Mutating a Nanobody Against a Bacterial DUF86 Domain-Containing Protein

The nanobody covered a mostly helical surface of its target, a bacterial DUF86 domain-containing protein. Hydrophobic side chains lay there among charged and polar ones, with a short loop alongside.

Target sequence: MPSRDWQLRVQDILQAAQDIEDFTADMTFEEFENNKMVVQSVFYNFVIIGEASNNIPDEIKMRDASIPWRIMGDMRNVMAHEYFQVSLRVVWQTVHRSLPPVITKLQDLIA

Starting nanobody: QVQLVESGGGLVQPGGSLRLSCAASGFDFDDYIMNWVRQPPGKGLEWVSAIAVMLGITYYADSVEGRFTIIRDNDKKMVYLQMTSLKTEDTAVYYCARVPISYDPGSGNWGTPEGQGTQVTVSS

Backbone model:
Amino acid sequence: MPSRDWQLRVQDILQAAQDIEDFTADMTFEEFENNKMVVQSVFYNFVIIGEASNNIPDEIKMRDASIPWRIMGDMRNVMAHEYFQVSLRVVWQTVHRSLPPVITKLQDLIA
Amino acid sequence: QVQLVESGGGLVQPGGSLRLSCAASGFDFDDYIMNWVRQPPGKGLEWVSAIAVMLGITYYADSVEGRFTIIRDNDKKMVYLQMTSLKTEDTAVYYCARVPISYDPGSGNWGTPEGQGTQVTVSS
């Protein structure tokens, strides 16, 4: 298998994060929580982030251990099986607080 | 300056319950994974539980899973540990600790205690 396959997985994460940003652009939290289509689209993109993270080889993950690879991978299972336990306020904070600094580190990883 | 202030410990019988609190100040709480760690008598620190910012995902040591629940309240900058079905082995000083959002919980990098801790004693 080509050694560049992991770069495609990182690009999948970055695209999903960009889609989340685009879908939530110019929204307040109140608009977000009342927009089922946007909420579900954000949930789906968290699944993409988690699945792509789980397909990155351990040797690549070790290149930057400050990236929360396990937490990102666990996003898939949370959204698929436990979504009802996650408040929309926590989803909103994940989008705006948690995700951006990780995305910056991922961009550096493939640069 | 960073402060983590633990409270809520006490003496309880086996099978009992306690809720520990950790009040955080002096840092951007929403940028940190929060952990509970404990120090049993005469032993080193051991990790108990973590709660991520990302989707609020929780993690537990095998010895406490099913009995303890970690909770964070970002508005109040509080972390809680709801403990049930307590055992004598749970006797320890409990501390909260923080690591930046980018670290993996339970990987051995759960931060260094910064507060005085709160004593939990489980005995007949």

Residues are numbered sequentially along each chain, not by an antibody scheme. At the start, binder M54, L55, I57 and Y59, in and beside CDR2, lay against the helices. CDR1 aspartates paired with target R97, and CDR3 reached target S66, P68 and R70. All structures and outcomes here were computed, not measured in a laboratory. Each step mutated the best binder so far, called the template.

Step 1. D31→A + V53→W + D104→R left predicted binding about level. The tryptophan lay against target Q93, R97 and S98 and hydrogen-bonded to S98, where valine had made little contact. However, A31 gave up a salt bridge to target R97, and R104 put a positive charge beside target R70. Gains and losses may have cancelled, and the template was kept.

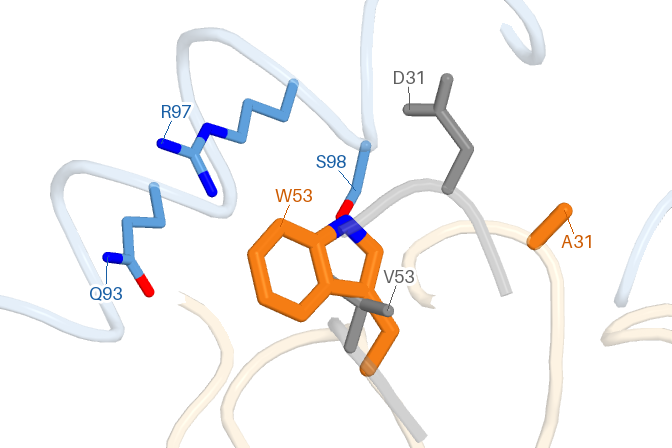
V53→W and D31→A near target Q93, R97 and S98, with old side chains gray, new ones orange and target residues blue. Here and below, any dashes link polar atoms that lie close in one sampled model; the text follows the consensus of the predictions, so the two can differ.

Step 2. With S102→D, the binder was predicted to hold the target about as tightly as before. Serine had hydrogen-bonded to the backbone of target S66, whereas aspartate formed a salt bridge with target K105. Other contacts lapsed, including the bridge from binder D30 to target R97. The mutation was not adopted.

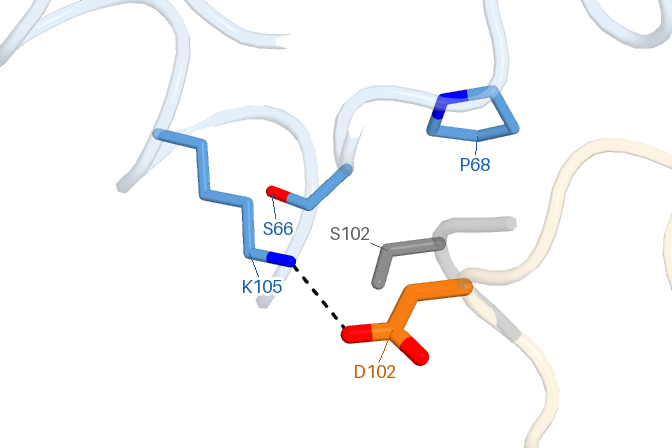
S102→D with target S66, P68 and K105.

Step 3. For M54→I + G106→L + T112→D, the modelled interface was better than the template's, and all three were carried forward. Isoleucine kept methionine's contacts with target I71 and M75 but not those with T94, S98 and L99. Binder L106 only grazed target R70, and D112 made no lasting contact. Binder D104 gained a salt bridge to target R70, which may have helped, but no single mutation could be credited.

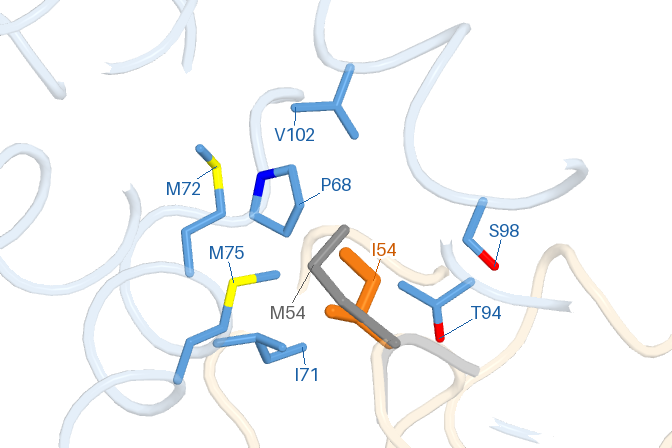
M54→I among target residues including I71, M75, T94 and S98.

Step 4. V53→N moved predicted binding upward and entered the template. Valine had only brushed target T94 and S98, while asparagine hydrogen-bonded to S98. Binder I101 also gained contact with target P68. A polar side chain plausibly suited this spot, beside two target hydroxyl groups, better than a hydrophobic one with little to rest on.

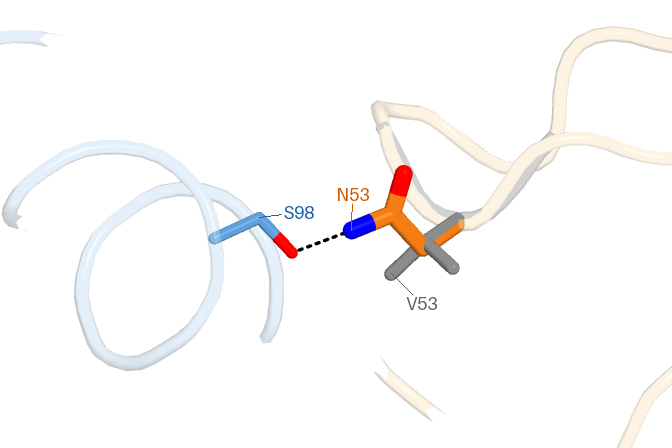
V53→N beside target S98.

Step 5. With L55→R + I101→L + S102→K, the binder was predicted to bind far less tightly, and the template stood. No reliable pose emerged, so new contacts could not be read. Binder L55 had nestled among target F46, M75, M79, V91 and T94, while I101 and S102 had met target P68 and S66. A charge in that hydrophobic pocket was a likely cause, though the other mutations could have contributed.

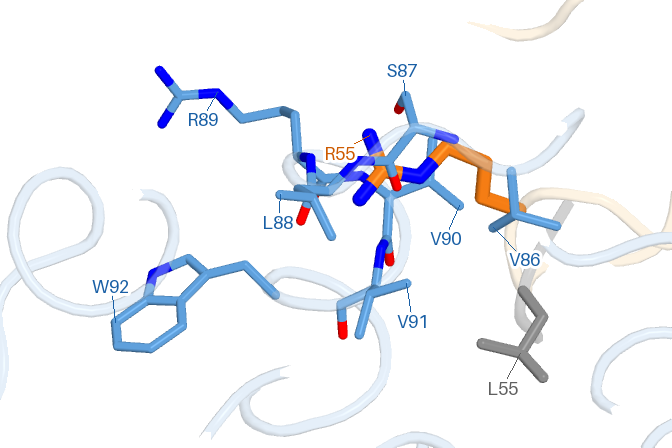
L55→R laid onto the earlier pose, with target V86 through W92.

Step 6. For I54→N, the computed interface was far worse than the template's, and the mutation was dropped. Isoleucine had rested on target I71 and M75, but the variant could not be placed with confidence. An amide probably fitted poorly against side chains that offered little to replace its hydrogen bonds with water.

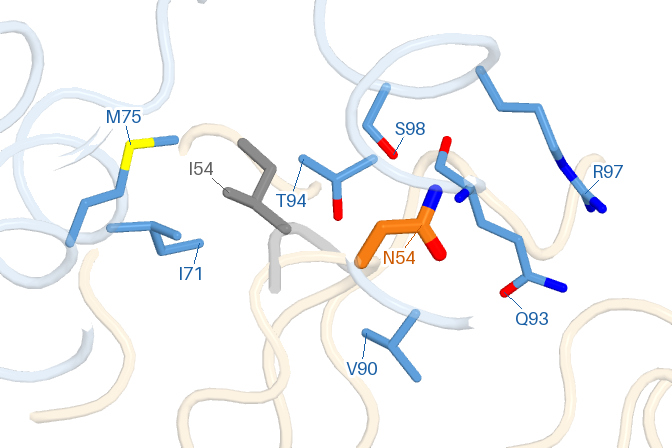
I54→N laid onto the earlier pose, near target I71, M75, T94 and S98.

Step 7. L55→K sent predicted binding sharply downward and was rejected. Leucine's seat among target F46, M75, M79 and V91 gave way to no dependable pose. Lysine has a long aliphatic stem, but burying its charged tip is costly. This single mutation supported the inference that a charge at position 55 could have accounted for step 5.

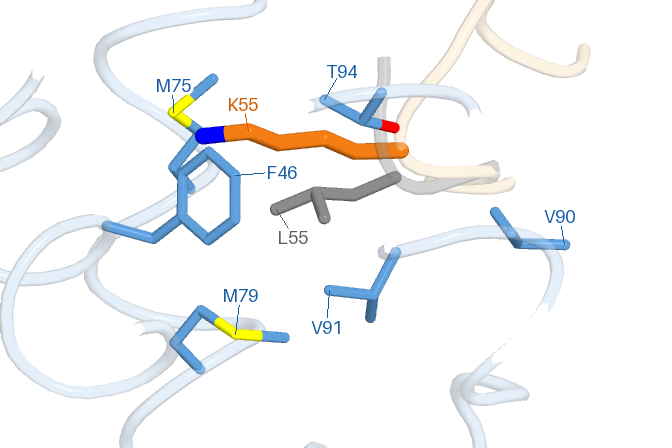
L55→K laid onto the earlier pose, with target F46, M75, M79 and V91.

Step 8. With S102→T, the modelled binder held the target less tightly, so serine stayed. Threonine kept the contact with target S66 and added one with A65. These contacts did not explain the decline, but they showed that touching more of the target need not help.

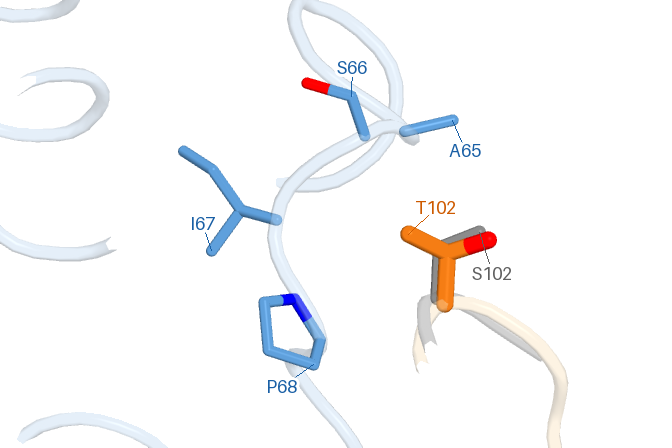
S102→T beside target A65, S66, I67 and P68.

Step 9. For N53→S, the predicted interface was better, and the variant became the template. Serine gave up the hydrogen bond to target S98 and only skimmed the surface. Neighbouring binder I54 exchanged target M75 for P68 and S98, and binder Y59 gained contact with target I71. The hydrogen bond was thus dispensable, and a smaller polar residue may have let its neighbours settle more favorably.

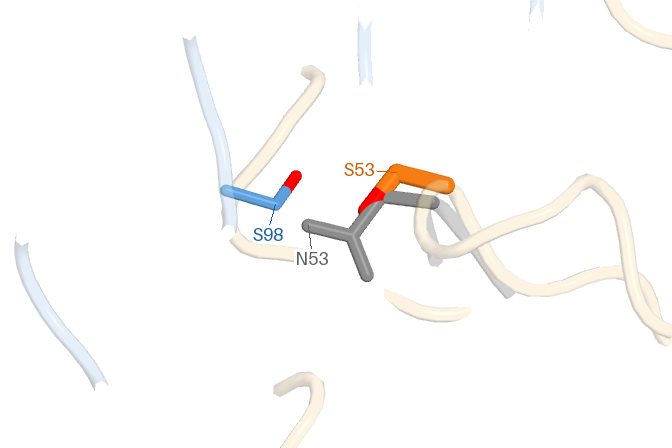
N53→S beside target S98.

Step 10. I57→G lowered predicted binding steeply and was discarded. Isoleucine had covered target D74, M75 and V78, whereas the glycine variant had no trustworthy placement. Removing the side chain presumably sacrificed that packing and may also have made CDR2 more flexible.

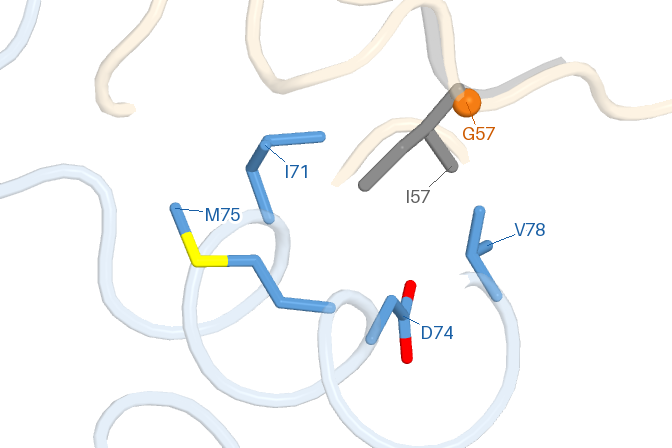
I57→G laid onto the earlier pose, with target I71, D74, M75 and V78.

Step 11. With I57→F + I101→T + D112→T, binding was expected to be far weaker, and none was kept. Phenylalanine reached target I71 but lost V78, T101 only grazed target P68, and position 112 still made no stable contact. Binder L55 also lost target M79, and binder Y59 its packing against target I71 and D74. The bulky ring may have displaced its neighbours, although its effect was not isolated.

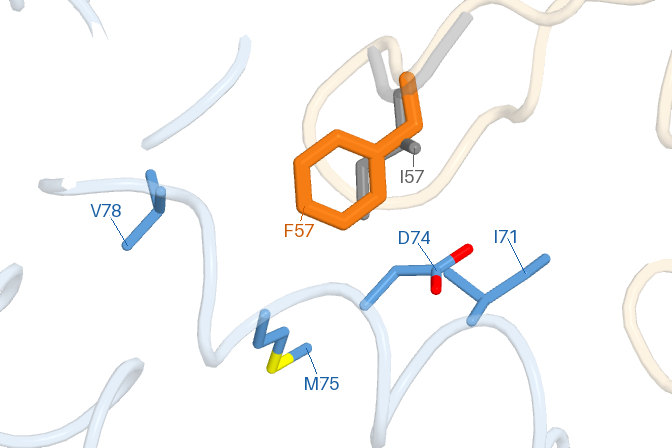
I57→F with target I71, D74, M75 and V78.

Step 12. For L55→F, the modelled interface was far worse than the template's, so leucine remained. Phenylalanine retained target F46, M75 and T94, along with the backbone hydrogen bond to T94, but lost M79 and V91. Binder I54 and Y59 also lost contacts. Hydrophobicity alone seemed insufficient, as the pocket apparently fitted a branched leucine better than a flat ring.

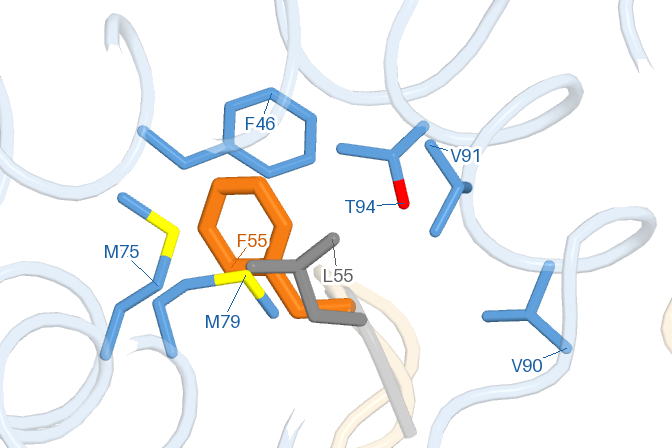
L55→F among target F46, M75, M79, V91 and T94.

Step 13. I54→M + L55→I + S102→L drove predicted binding far downward, leaving the template unchanged. The old residues had touched target I71, the pocket around M75, and S66, respectively, but the variant's pose was too uncertain to interpret. Methionine had been accommodated at position 54 in the starting design, so suspicion fell more on the other two mutations, without separating them.

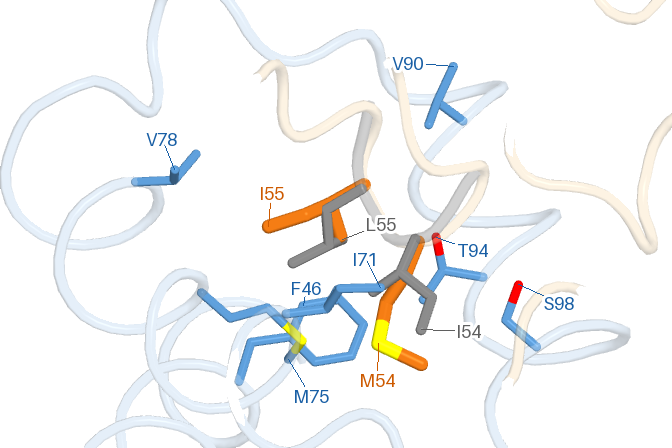
L55→I and I54→M near target F46, I71, M75 and T94.

Step 14. With A52→I + L55→I + D104→W, the binder was computed to bind far less tightly, and the set was rejected. The pose changed. Position 52 still met target I71, but I55 lay outside the pocket, on target P68. Binder W104, lacking aspartate's salt bridge to target R70, lay on target I71, M75, V90 and T94. The tryptophan may have competed with CDR2 for the hydrophobic patch, or isoleucine's branching may have fitted the pocket poorly.

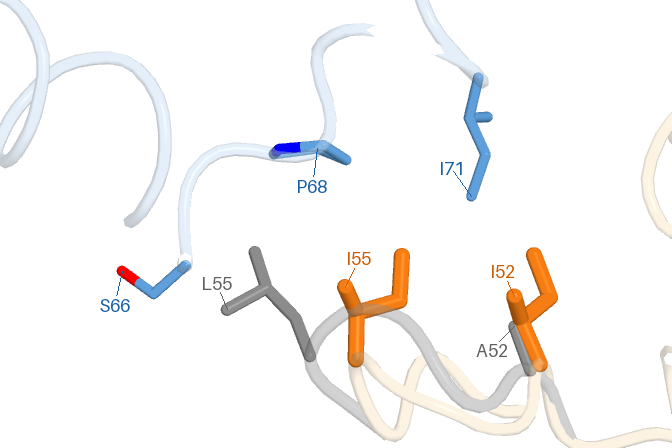
L55→I and A52→I near target S66, P68 and I71, with the old binder laid onto the new pose.

Step 15. For I101→K, the predicted interface was worse than the template's, and isoleucine was retained. It had rested against target P68, whereas lysine made only glancing contact with target P68, I71 and S98. Binder Y59 also lost target I71. A compact nonpolar side chain probably suited the proline ring better than a flexible, charged one.

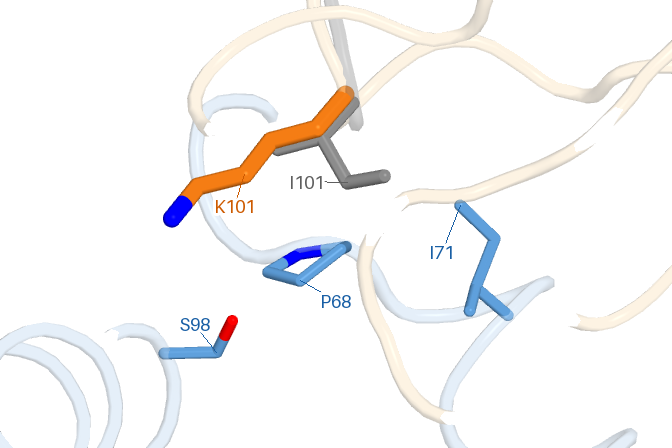
I101→K with target P68, I71 and S98.

Step 16. I54→M + S102→T + L106→T shifted predicted binding in no clear direction, and the template stood. Methionine kept isoleucine's contacts and added target M75 and T94. Binder T102 still met target S66, and T106, like leucine, hardly reached target R70. Since S102→T alone had been unfavorable, the other mutations may have offset it, perhaps through methionine's wider reach.

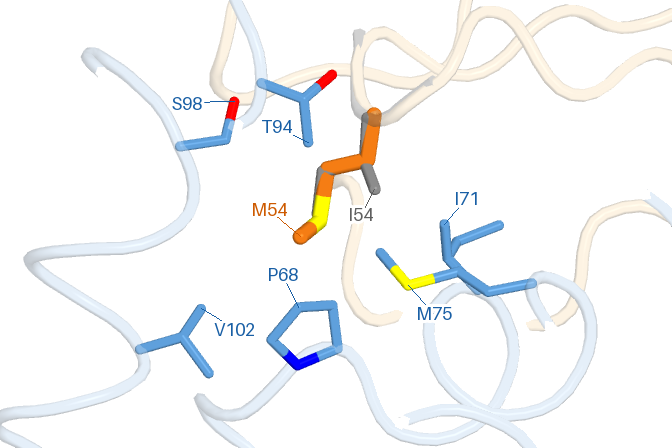
I54→M among target P68, I71, M75, T94 and S98.

The best design was the template from step 9, carrying V53→S + M54→I + G106→L + T112→D. Its interface was confidently modelled, and its predicted binding was far better than that of the starting nanobody.

Final nanobody: QVQLVESGGGLVQPGGSLRLSCAASGFDFDDYIMNWVRQPPGKGLEWVSAIASILGITYYADSVEGRFTIIRDNDKKMVYLQMTSLKTEDTAVYYCARVPISYDPLSGNWGDPEGQGTQVTVSS

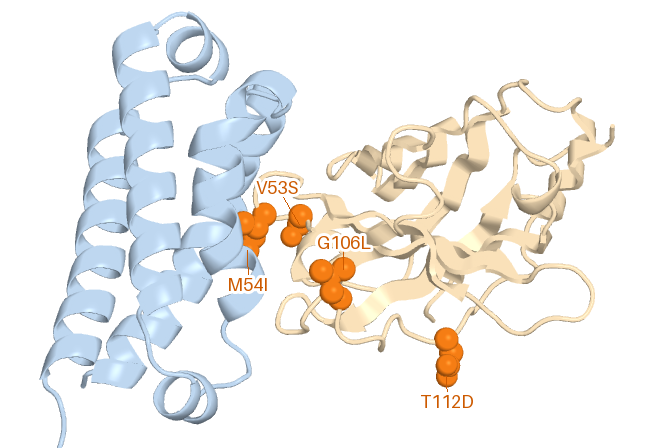
The final complex, with the target pale blue, the binder pale orange and side chains that differ from the start as orange spheres.

The predictions favored an aliphatic core in CDR2. Binder L55 filled the pocket of target F46, M75, M79, V91 and T94, and binder I57 covered target D74, M75 and V78. Position 54 suited isoleucine against target P68, I71 and S98, with methionine apparently tolerated, while position 53 did best with a small polar serine.

Around that core, the favored design set I101 against target P68, S102 against target S66, and I33, A52, Y59 and P105 against target I71. Binder Y59 and N74 hydrogen-bonded to target D74 and Q93, respectively. Acidic residues met the target's arginines, with binder D30 and D75 pairing with R97 and binder D104 with R70, although no step tested those bridges alone.

The changes to avoid, by these predictions, were a positive charge or a phenyl ring at binder position 55, a polar amide at 54, loss of the side chain at 57 and, less severely, lysine at 101 or threonine alone at 102. Isoleucine at 55 and phenylalanine at 57 were also suspect, though tried only in combinations. Overall, this surface appeared to reward closely fitting hydrophobic side chains more than added bulk.